Target, a HicA family toxin of a type II toxin-antitoxin system from Methanosarcinaceae: MRYKCREIEHALKKKGFVEIRSHNHKKFYFQNRSGRFPIKTITSHSNPEYSGILLSQLIHQLHLSPEQFHDLIQCPLSKEKLEEIYVSKFSK

Starting binder, a nanobody: QVQLVESGGGLVQPGGRLRLSCAASGFTFSELLLQWYRQSPGTERELVAAISPKGNGTDYGDSVKGRFTISRDNAKTTVYLEMNSLKPEDTATYYCSALDDYDQYWGRGTQVTVSS

Backbone model:
């Protein structure tokens, strides 16, 4: 599996993540109307393509399976379905 | 206070070897994904190597694969980059980086120059 950094960032923003920029990297947090979830990942423009252990770490930080991450990038996983997954994992 | 400090850079002839070290302090070291990046003047910073928190996974940039080896010593809280068969193209500032659940951290860099 290999994904461009821009591709990941675009998908995260479309699916409900909020970007916070830093000098050397960006942080992405998931939130909904109820507030911010404990779900954060980090991208760096110094790594223009993600694969291997850096991709695995990013997916782990998103609390998704590799298949769910693929679906997030490739469109079948909607913002609403993603929110359902996160509410299920981090509510109550 | 967290800190990453690189050392071991220097001047070496083509075909030579160097070992870079990066001492980490203020971290829970076993949780860190550790990385080496490099940057030459006029270029973008690029990934050289990465090692998983447990040390069981590694990745390398295509241009260094087979010549460079990343390793970690959790007892010494140190990550290493063994650099063999050095080429003039390997001339760069080498940066240590650490990634945990909270942030990505960067060292100040160490210069490696490969010249005849």
């Amino acid at each position: 599996m290999r994904y461009k950094c821009r591709e990941i960032e675009h998908a995260l923003k479309k699916k409900g993540f909020v970007e916070i920029r830093s000098h050397n990297h960006k942080k992405f947090y998931f939130q909904n109307r109820s507030g911010r979830f404990p779900i954060k990942t980090i991208t760096s423009h110094s790594n223009p393509e993600y694969s291997g252990i850096l991709l695995s770490q990013l997916i782990h930080q998103l609390h998704l399976s590799p298949e769910q991450f693929h679906d997030l990038i490739q469109c079948p996983l909607s913002k609403e379905k993603l929110e359902e997954i996160y509410v299920s994992k981090f509510s109550k | 206070q967290v800190q990453l400090v690189e050392s071991g850079g220097g001047l070496v002839q083509p075909g030579g070897r160097l070992r870079l070290s990066c001492a980490a302090s203020g971290f829970t070291f076993s949780e860190l994904l550790l990385q080496w990046y490099r940057q030459s003047p006029g270029t973008e910073r690029e990934l050289v190597a990465a090692i998983s928190p447990k040390g069981n996974g590694t990745d390398y940039g295509d241009s260094v694969k087979g010549r460079f080896t990343i390793s970690r010593d959790n007892a010494k809280t140190t990550v290493y980059l063994e650099m063999n068969s050095l080429k003039p193209e390997d001339t760069a500032t080498y940066y240590c980086s650490a990634l945990d659940d909270y942030d990505q951290y960067w060292g100040r860099g160490t210069q490696v120059t490969v010249s005849s």

Residues were numbered sequentially along each chain, not by an antibody scheme. At the site, the target's helical I53, L54 and Q57 met the binder's CDR1, CDR2 and framework. Target H25, K27, I42 and Q61 met CDR3, and the target's loop residues N24 and S46 lay against the framework. All structures and binding effects here came from computer prediction, not from laboratory tests.

Mutant 1 made the binder replacements G57->M in CDR2 and Y102->Q and D103->F in CDR3. G57 had grazed target I53, and Y102 target K27, K40 and I42. D103 had hydrogen-bonded to target H25 and formed a salt bridge with K27. Following these replacements, the target was predicted to be bound far worse than by the running best, still the starting design. No reliable pose emerged. Phenylalanine could supply neither of aspartate's polar interactions, one possible cause.

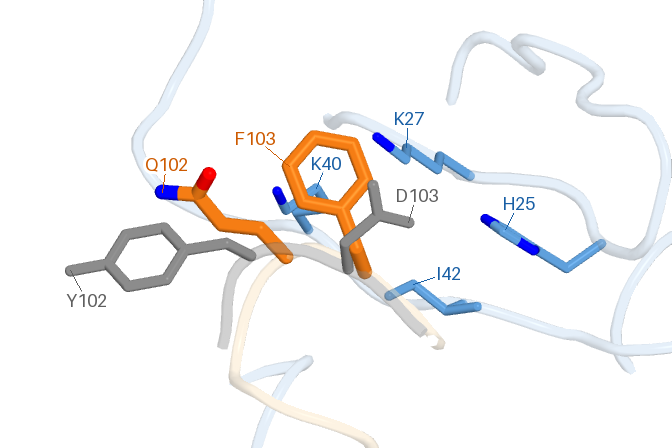
D103->F and Y102->Q laid onto the earlier pose by target H25, K27, K40 and I42, with old side chains gray, new ones orange and target residues blue. Dashes in these pictures mark polar contacts in a single prediction; the text goes by what most predictions agree on, which may be fewer bonds.

Mutant 2 combined E31->T, G57->E and Q104->E. E31 in CDR1 had no lasting contact, G57 brushed target I53, and Q104 in CDR3 rested on target H25. Given these changes, the variant was expected to fall far short of the running best. Its placement was uncertain, though two new carboxylates near the interface may have been costly to shield from water.

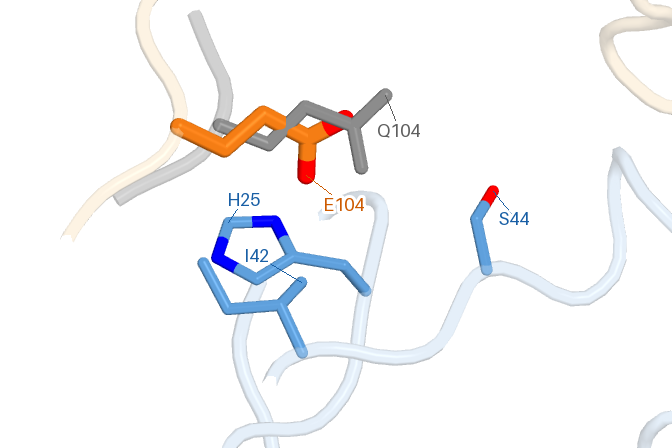
Q104->E with target H25, I42 and S44.

Mutant 3 carried K54->S, G57->D and Q104->E. The binder's K54, in CDR2, had stayed clear of the target, while G57 and Q104 bordered target I53 and H25. The computed verdict was strongly destabilizing for binding, again without a dependable pose. Mutants 2 and 3 shared acids at 57 and 104, suggesting that at least one was unwelcome.

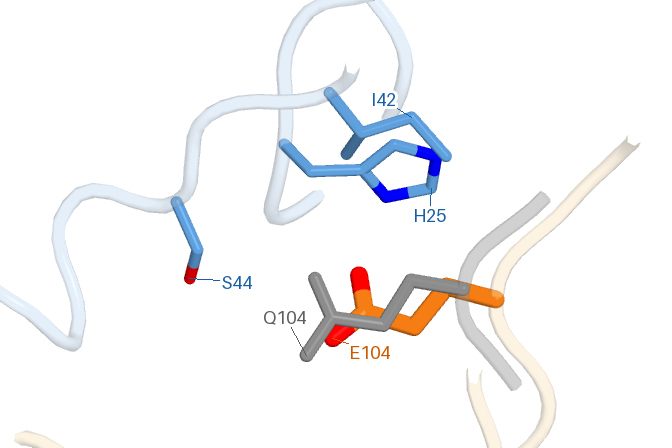
Q104->E beside target H25, I42 and S44.

Mutant 4 altered CDR3 with L99->F, Y102->R and D103->E. L99 had leaned on target I42, Y102 had skimmed the nearby lysines, and D103 had engaged target H25 and K27. The target was predicted to be bound far worse than by the running best. The pose was unresolved, but arginine near target K27 and K40 could have been repelled.

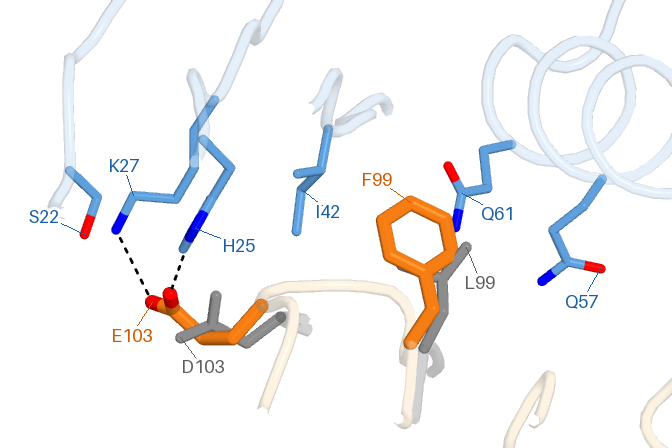
D103->E and L99->F with target H25, K27, I42 and Q57.

Mutant 5 paired L99->M, at the contact with target I42, with D103->N, at the bonds to target H25 and K27. The variant was expected to fall short of the running best. M99 still touched I42, and N103 hydrogen-bonded to both of aspartate's partners. Losing the salt bridge may have mattered, although methionine's greater flexibility could also have been the cost.

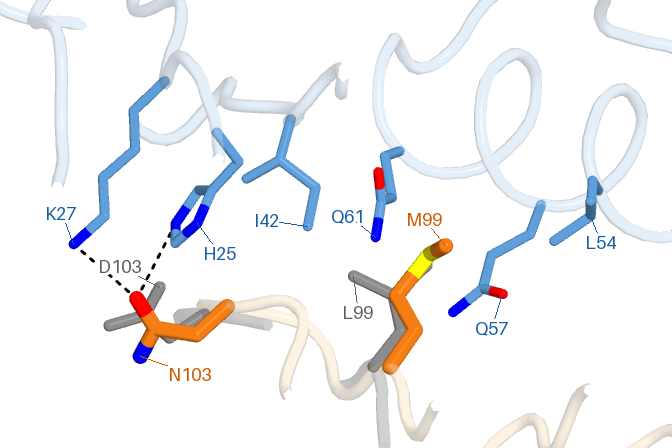
D103->N and L99->M with target H25, K27 and I42.

Mutant 6 introduced T58->I in CDR2 and Q104->W. T58 had only grazed target I53, and Q104 had rested on target H25. The computed verdict was stabilizing for binding, and this became the running best. I58 remained peripheral, whereas W104 spread across target I42, T43, S44, N47, Y50 and L54. The binder's Y37 traded its contact with target S46 for a hydrogen bond to N47. The broad indole ring probably filled space that glutamine had left open, though it was not tested alone.

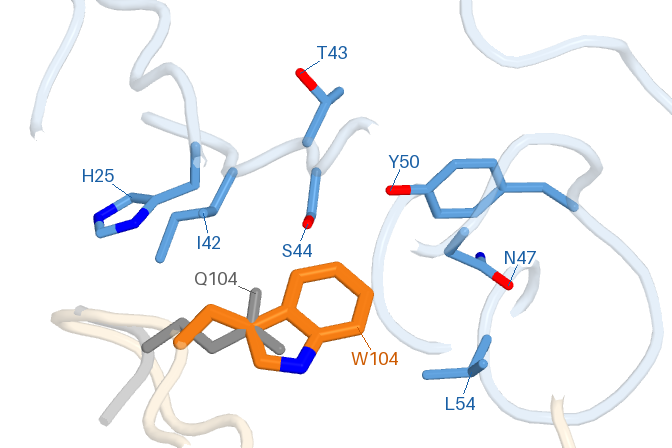
Q104->W among target H25, I42, T43, S44, N47, Y50 and L54.

Mutant 7 added G57->R, Y102->D and D103->N. G57 had brushed target I53, the backbone of Y102 now bonded to target K27, and D103 held target H25 and K27. Following these replacements, the target was predicted to be bound better, and all three were carried forward. R57 lay against I53. D102 kept the backbone bond and added a salt bridge to target K40, while N103 retained H25. A few contacts faded, including that of the binder's L99 with target I42. Unlike mutant 5, this one kept an acid facing the lysines, which may explain why asparagine was tolerated.

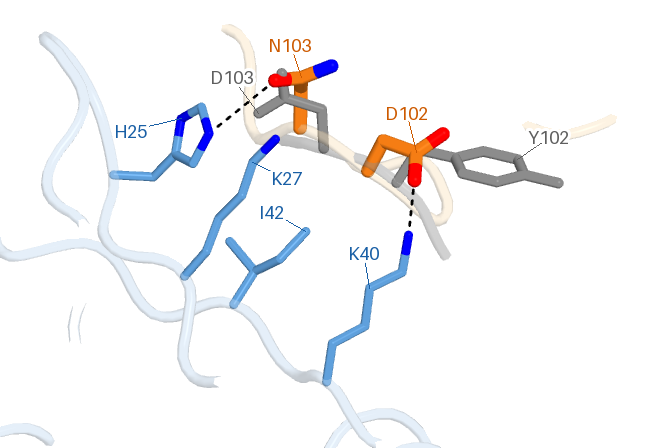
Y102->D and D103->N with target H25, K27, K40 and I42.

Mutant 8 tried D59->E, L99->M and D102->G. D59 in CDR2 had sat against target G52 and I53, hydrogen-bonding to the I53 backbone. L99 was by now a marginal contact, and D102 bridged to target K40. The variant was expected to fall far short of the running best, and no trustworthy pose was found. Glycine removed the charge facing K40, and glutamate may have been too long for the backbone bond.

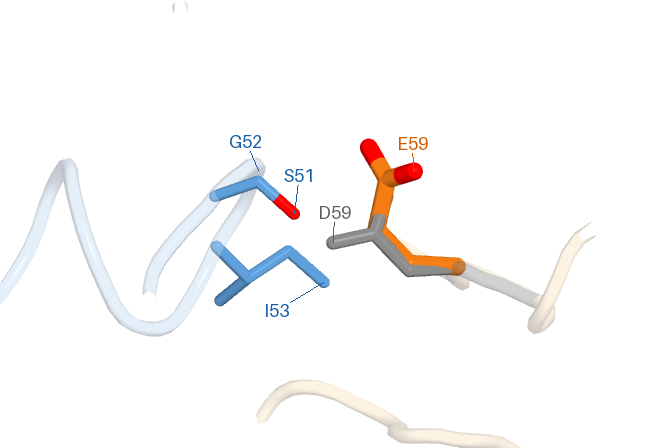
D59->E laid onto the earlier pose by target S51, G52 and I53.

Mutant 9 combined Q35->G in CDR1 with D59->K. Q35 had rested on target L54, and D59 had bonded to the backbone of target I53. The computed verdict was strongly destabilizing for binding. G35 lost its contact, and the binder's L47 also left L54. K59 bonded to target S51 instead and brought a positive charge near target R2. Repulsion and looser packing were both plausible causes.

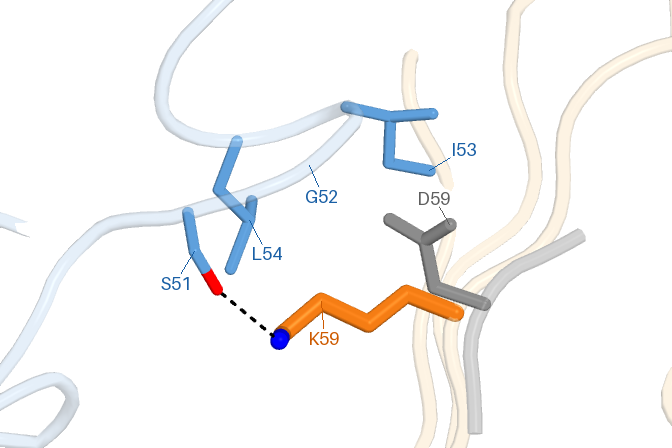
D59->K with target S51, G52, I53 and L54.

Mutant 10 carried D59->Y, D102->Q and N103->H. The old side chains had bonded to the target's I53 backbone, K40 and H25, respectively. The target was predicted to be bound far worse than by the running best. Without a credible pose the cause stayed open, though both acids were gone.

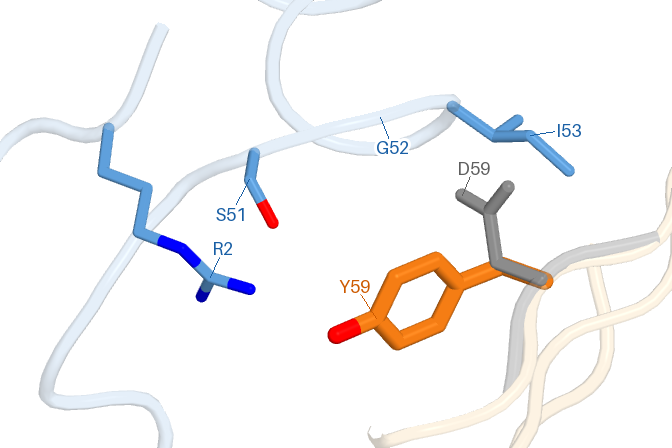
D59->Y laid onto the earlier pose by target R2, S51, G52 and I53.

Mutant 11 made S52->W and R57->L in CDR2 and D101->A in CDR3. S52 had grazed target I53, R57 had lain against it, and D101 had skimmed target K40, I42 and Q61. The variant was expected to fall far short of the running best. The binder adopted another pose, with W52 on target M1, Y3, I59 and P66, L57 on H70, and A101 on S65. The added hydrophobic groups may have favored this different patch.

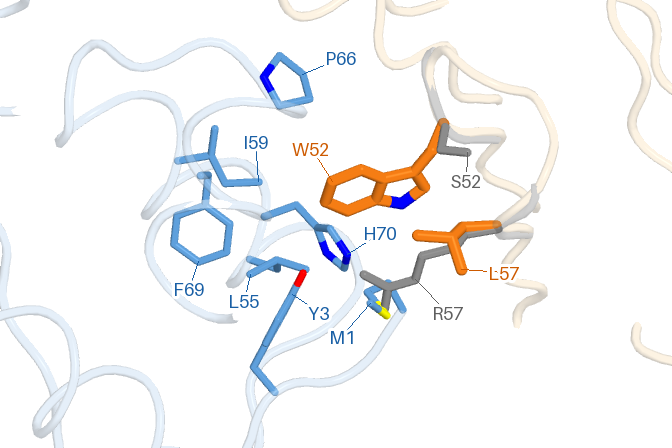
S52->W and R57->L by target M1, Y3, I59, P66 and H70, with the old binder laid onto the new pose.

Mutant 12 brought S52->N, D59->G and D100->N. S52 had lightly touched target I53, and D100 target I42 and Q57, while D59 held the I53 backbone. The computed verdict was strongly destabilizing for binding. Both asparagines stayed marginal, and G59 lost touch with the target. That loss seemed the likeliest cause, and gains elsewhere, including a salt bridge from the binder's E44 to target K4, did not compensate.

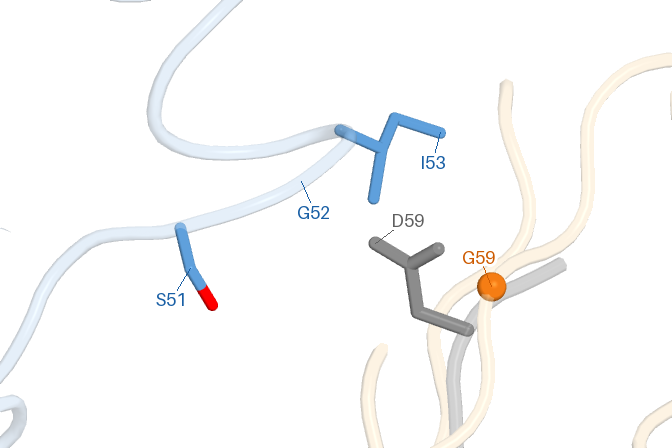
D59->G with target S51, G52 and I53.

Mutant 13 introduced L33->I in CDR1 and K54->S and N56->R in CDR2. Only L33 had made steady contact, with target I53 and L54. Following these replacements, the target was predicted to be bound better, giving a new running best. I33 met target I53 and Q57, while the binder's S54 and R56 stayed free. The binder's R57 gained a hydrogen bond to target S56, and its D101 bonded to target Q57 and, through the backbone, Q61. Isoleucine's branching may have reseated the binder against the helix.

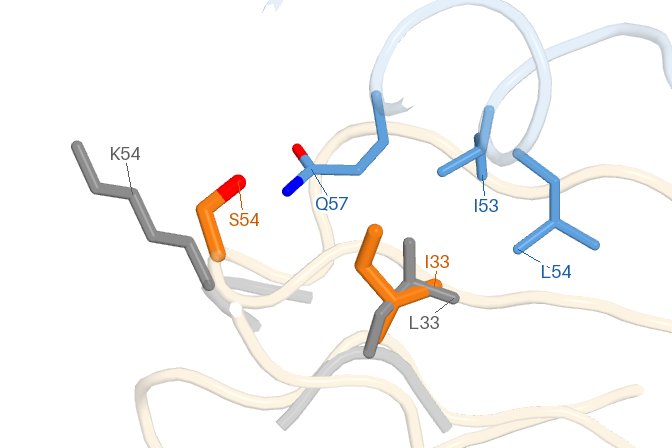
L33->I and K54->S with target I53, L54 and Q57.

Mutant 14 tried I51->F in CDR2, D102->M and W104->M. I51 had brushed target I53, D102 had paired with target K40, and W104 had covered the surface from target H25 to L54. The variant was expected to fall far short of the running best. No pose was convincing. Methionine could reproduce neither the charge nor the flat ring, and either loss might have sufficed.

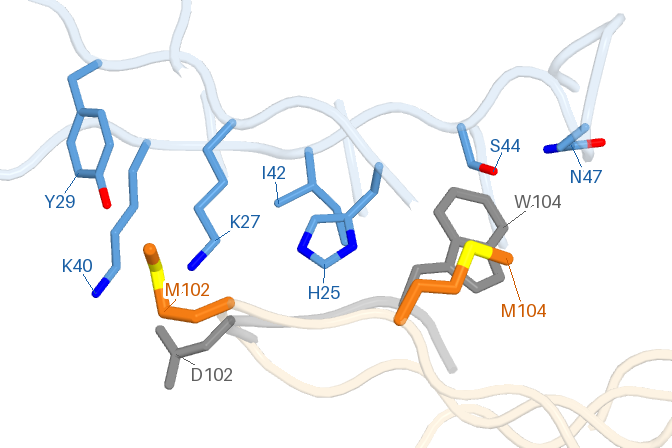
W104->M and D102->M with target H25, K27, K40, I42, S44 and N47.

Mutant 15 combined R57->K, D59->Y and D102->S. The old residues had bonded to target S56, the I53 backbone, and K27 and K40, respectively. The computed verdict was strongly destabilizing for binding. K57 and Y59 still touched I53, and Y59 reached target R2, but all the old bonds disappeared. Packing apparently could not substitute for them.

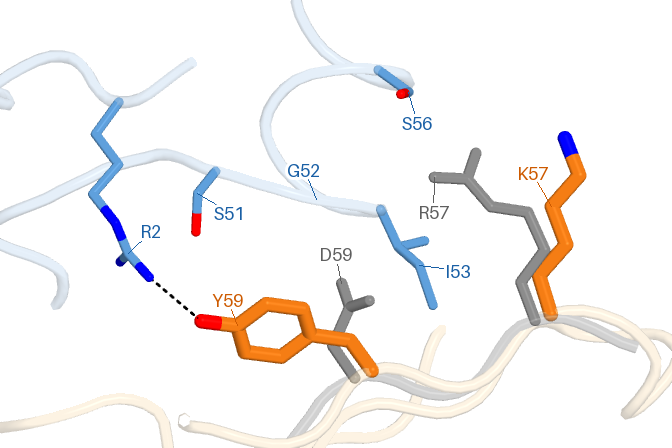
D59->Y and R57->K with target R2, S51, G52, I53 and S56.

Mutant 16 made E31->L and the reversions I33->L and I58->T. E31 had no steady partner, I33 met target I53 and Q57, and I58 grazed I53. The target was predicted to be bound worse than by the running best. L33 regained target L54, and the other two stayed peripheral, but the bonds from the binder's R57 and D101 to the helix vanished. This mirrored mutant 13, supporting an indirect role for isoleucine at 33 without isolating it.

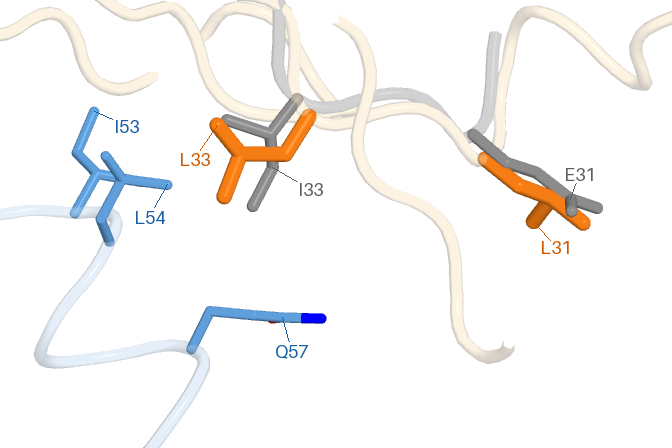
I33->L and E31->L with target I53, L54 and Q57.

Mutant 17 paired R57->L with D59->S. Both old residues had touched target I53, with R57 also bonding to target S56 and D59 to the I53 backbone. The variant was expected to fall far short of the running best. Only the S56 bond disappeared, as S59 kept the backbone bond. The contacts hardly explained so large a drop, though aspartate's charge may have mattered.

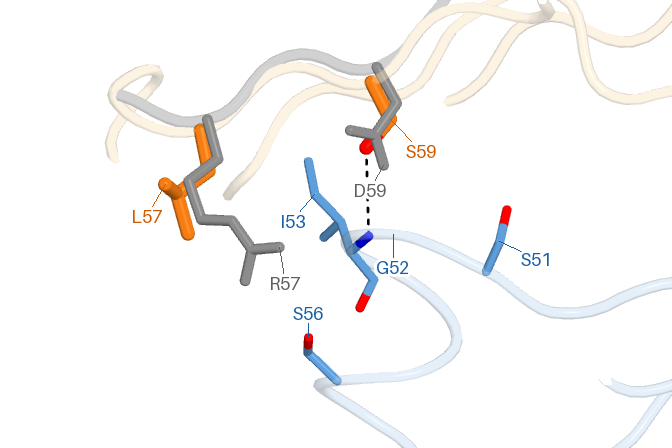
D59->S and R57->L with target S51, G52, I53 and S56.

Mutant 13, which inherited the replacements of mutants 6 and 7, was the overall best, with a confidently modelled interface and far better predicted binding than the start.

Final sequence: QVQLVESGGGLVQPGGRLRLSCAASGFTFSELILQWYRQSPGTERELVAAISPSGRRIDYGDSVKGRFTISRDNAKTTVYLEMNSLKPEDTATYYCSALDDDNWYWGRGTQVTVSS

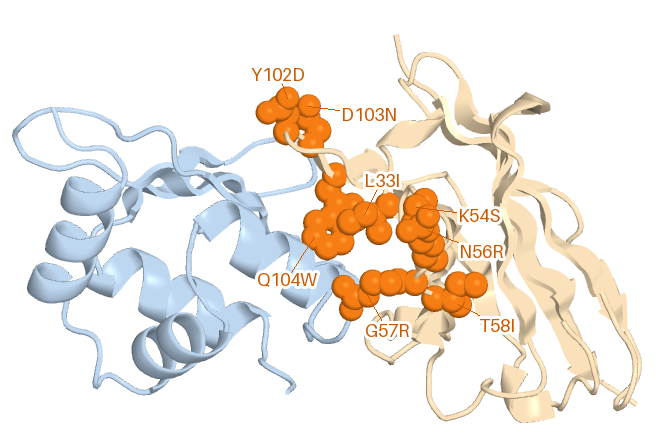
The final complex, with the target pale blue, the binder pale orange and side chains that differ from the start as orange spheres.

The predictions favored a large aromatic at binder position 104, spanning target H25, the T43 to Y50 stretch and L54. Beside it, they favored aspartate at 102 facing target K40, asparagine at 103 on H25, and aspartate at 101 bonding to Q57. Against the target's helix, they favored isoleucine at 33, arginine at 57 reaching S56, and aspartate at 59 on the I53 backbone. The binder's Q35 and L47 covered target L54, and its Y37, E44, R45 and W106 met the target's loops.

The predictions disfavored every mutant that replaced D59 or D102, and those with acids at 57 and 104 together. Positive charge near target R2 or the lysines, and bulky hydrophobic residues at 51 or 52, also looked best avoided. Since replacements always came in groups, each single-position preference remained an inference.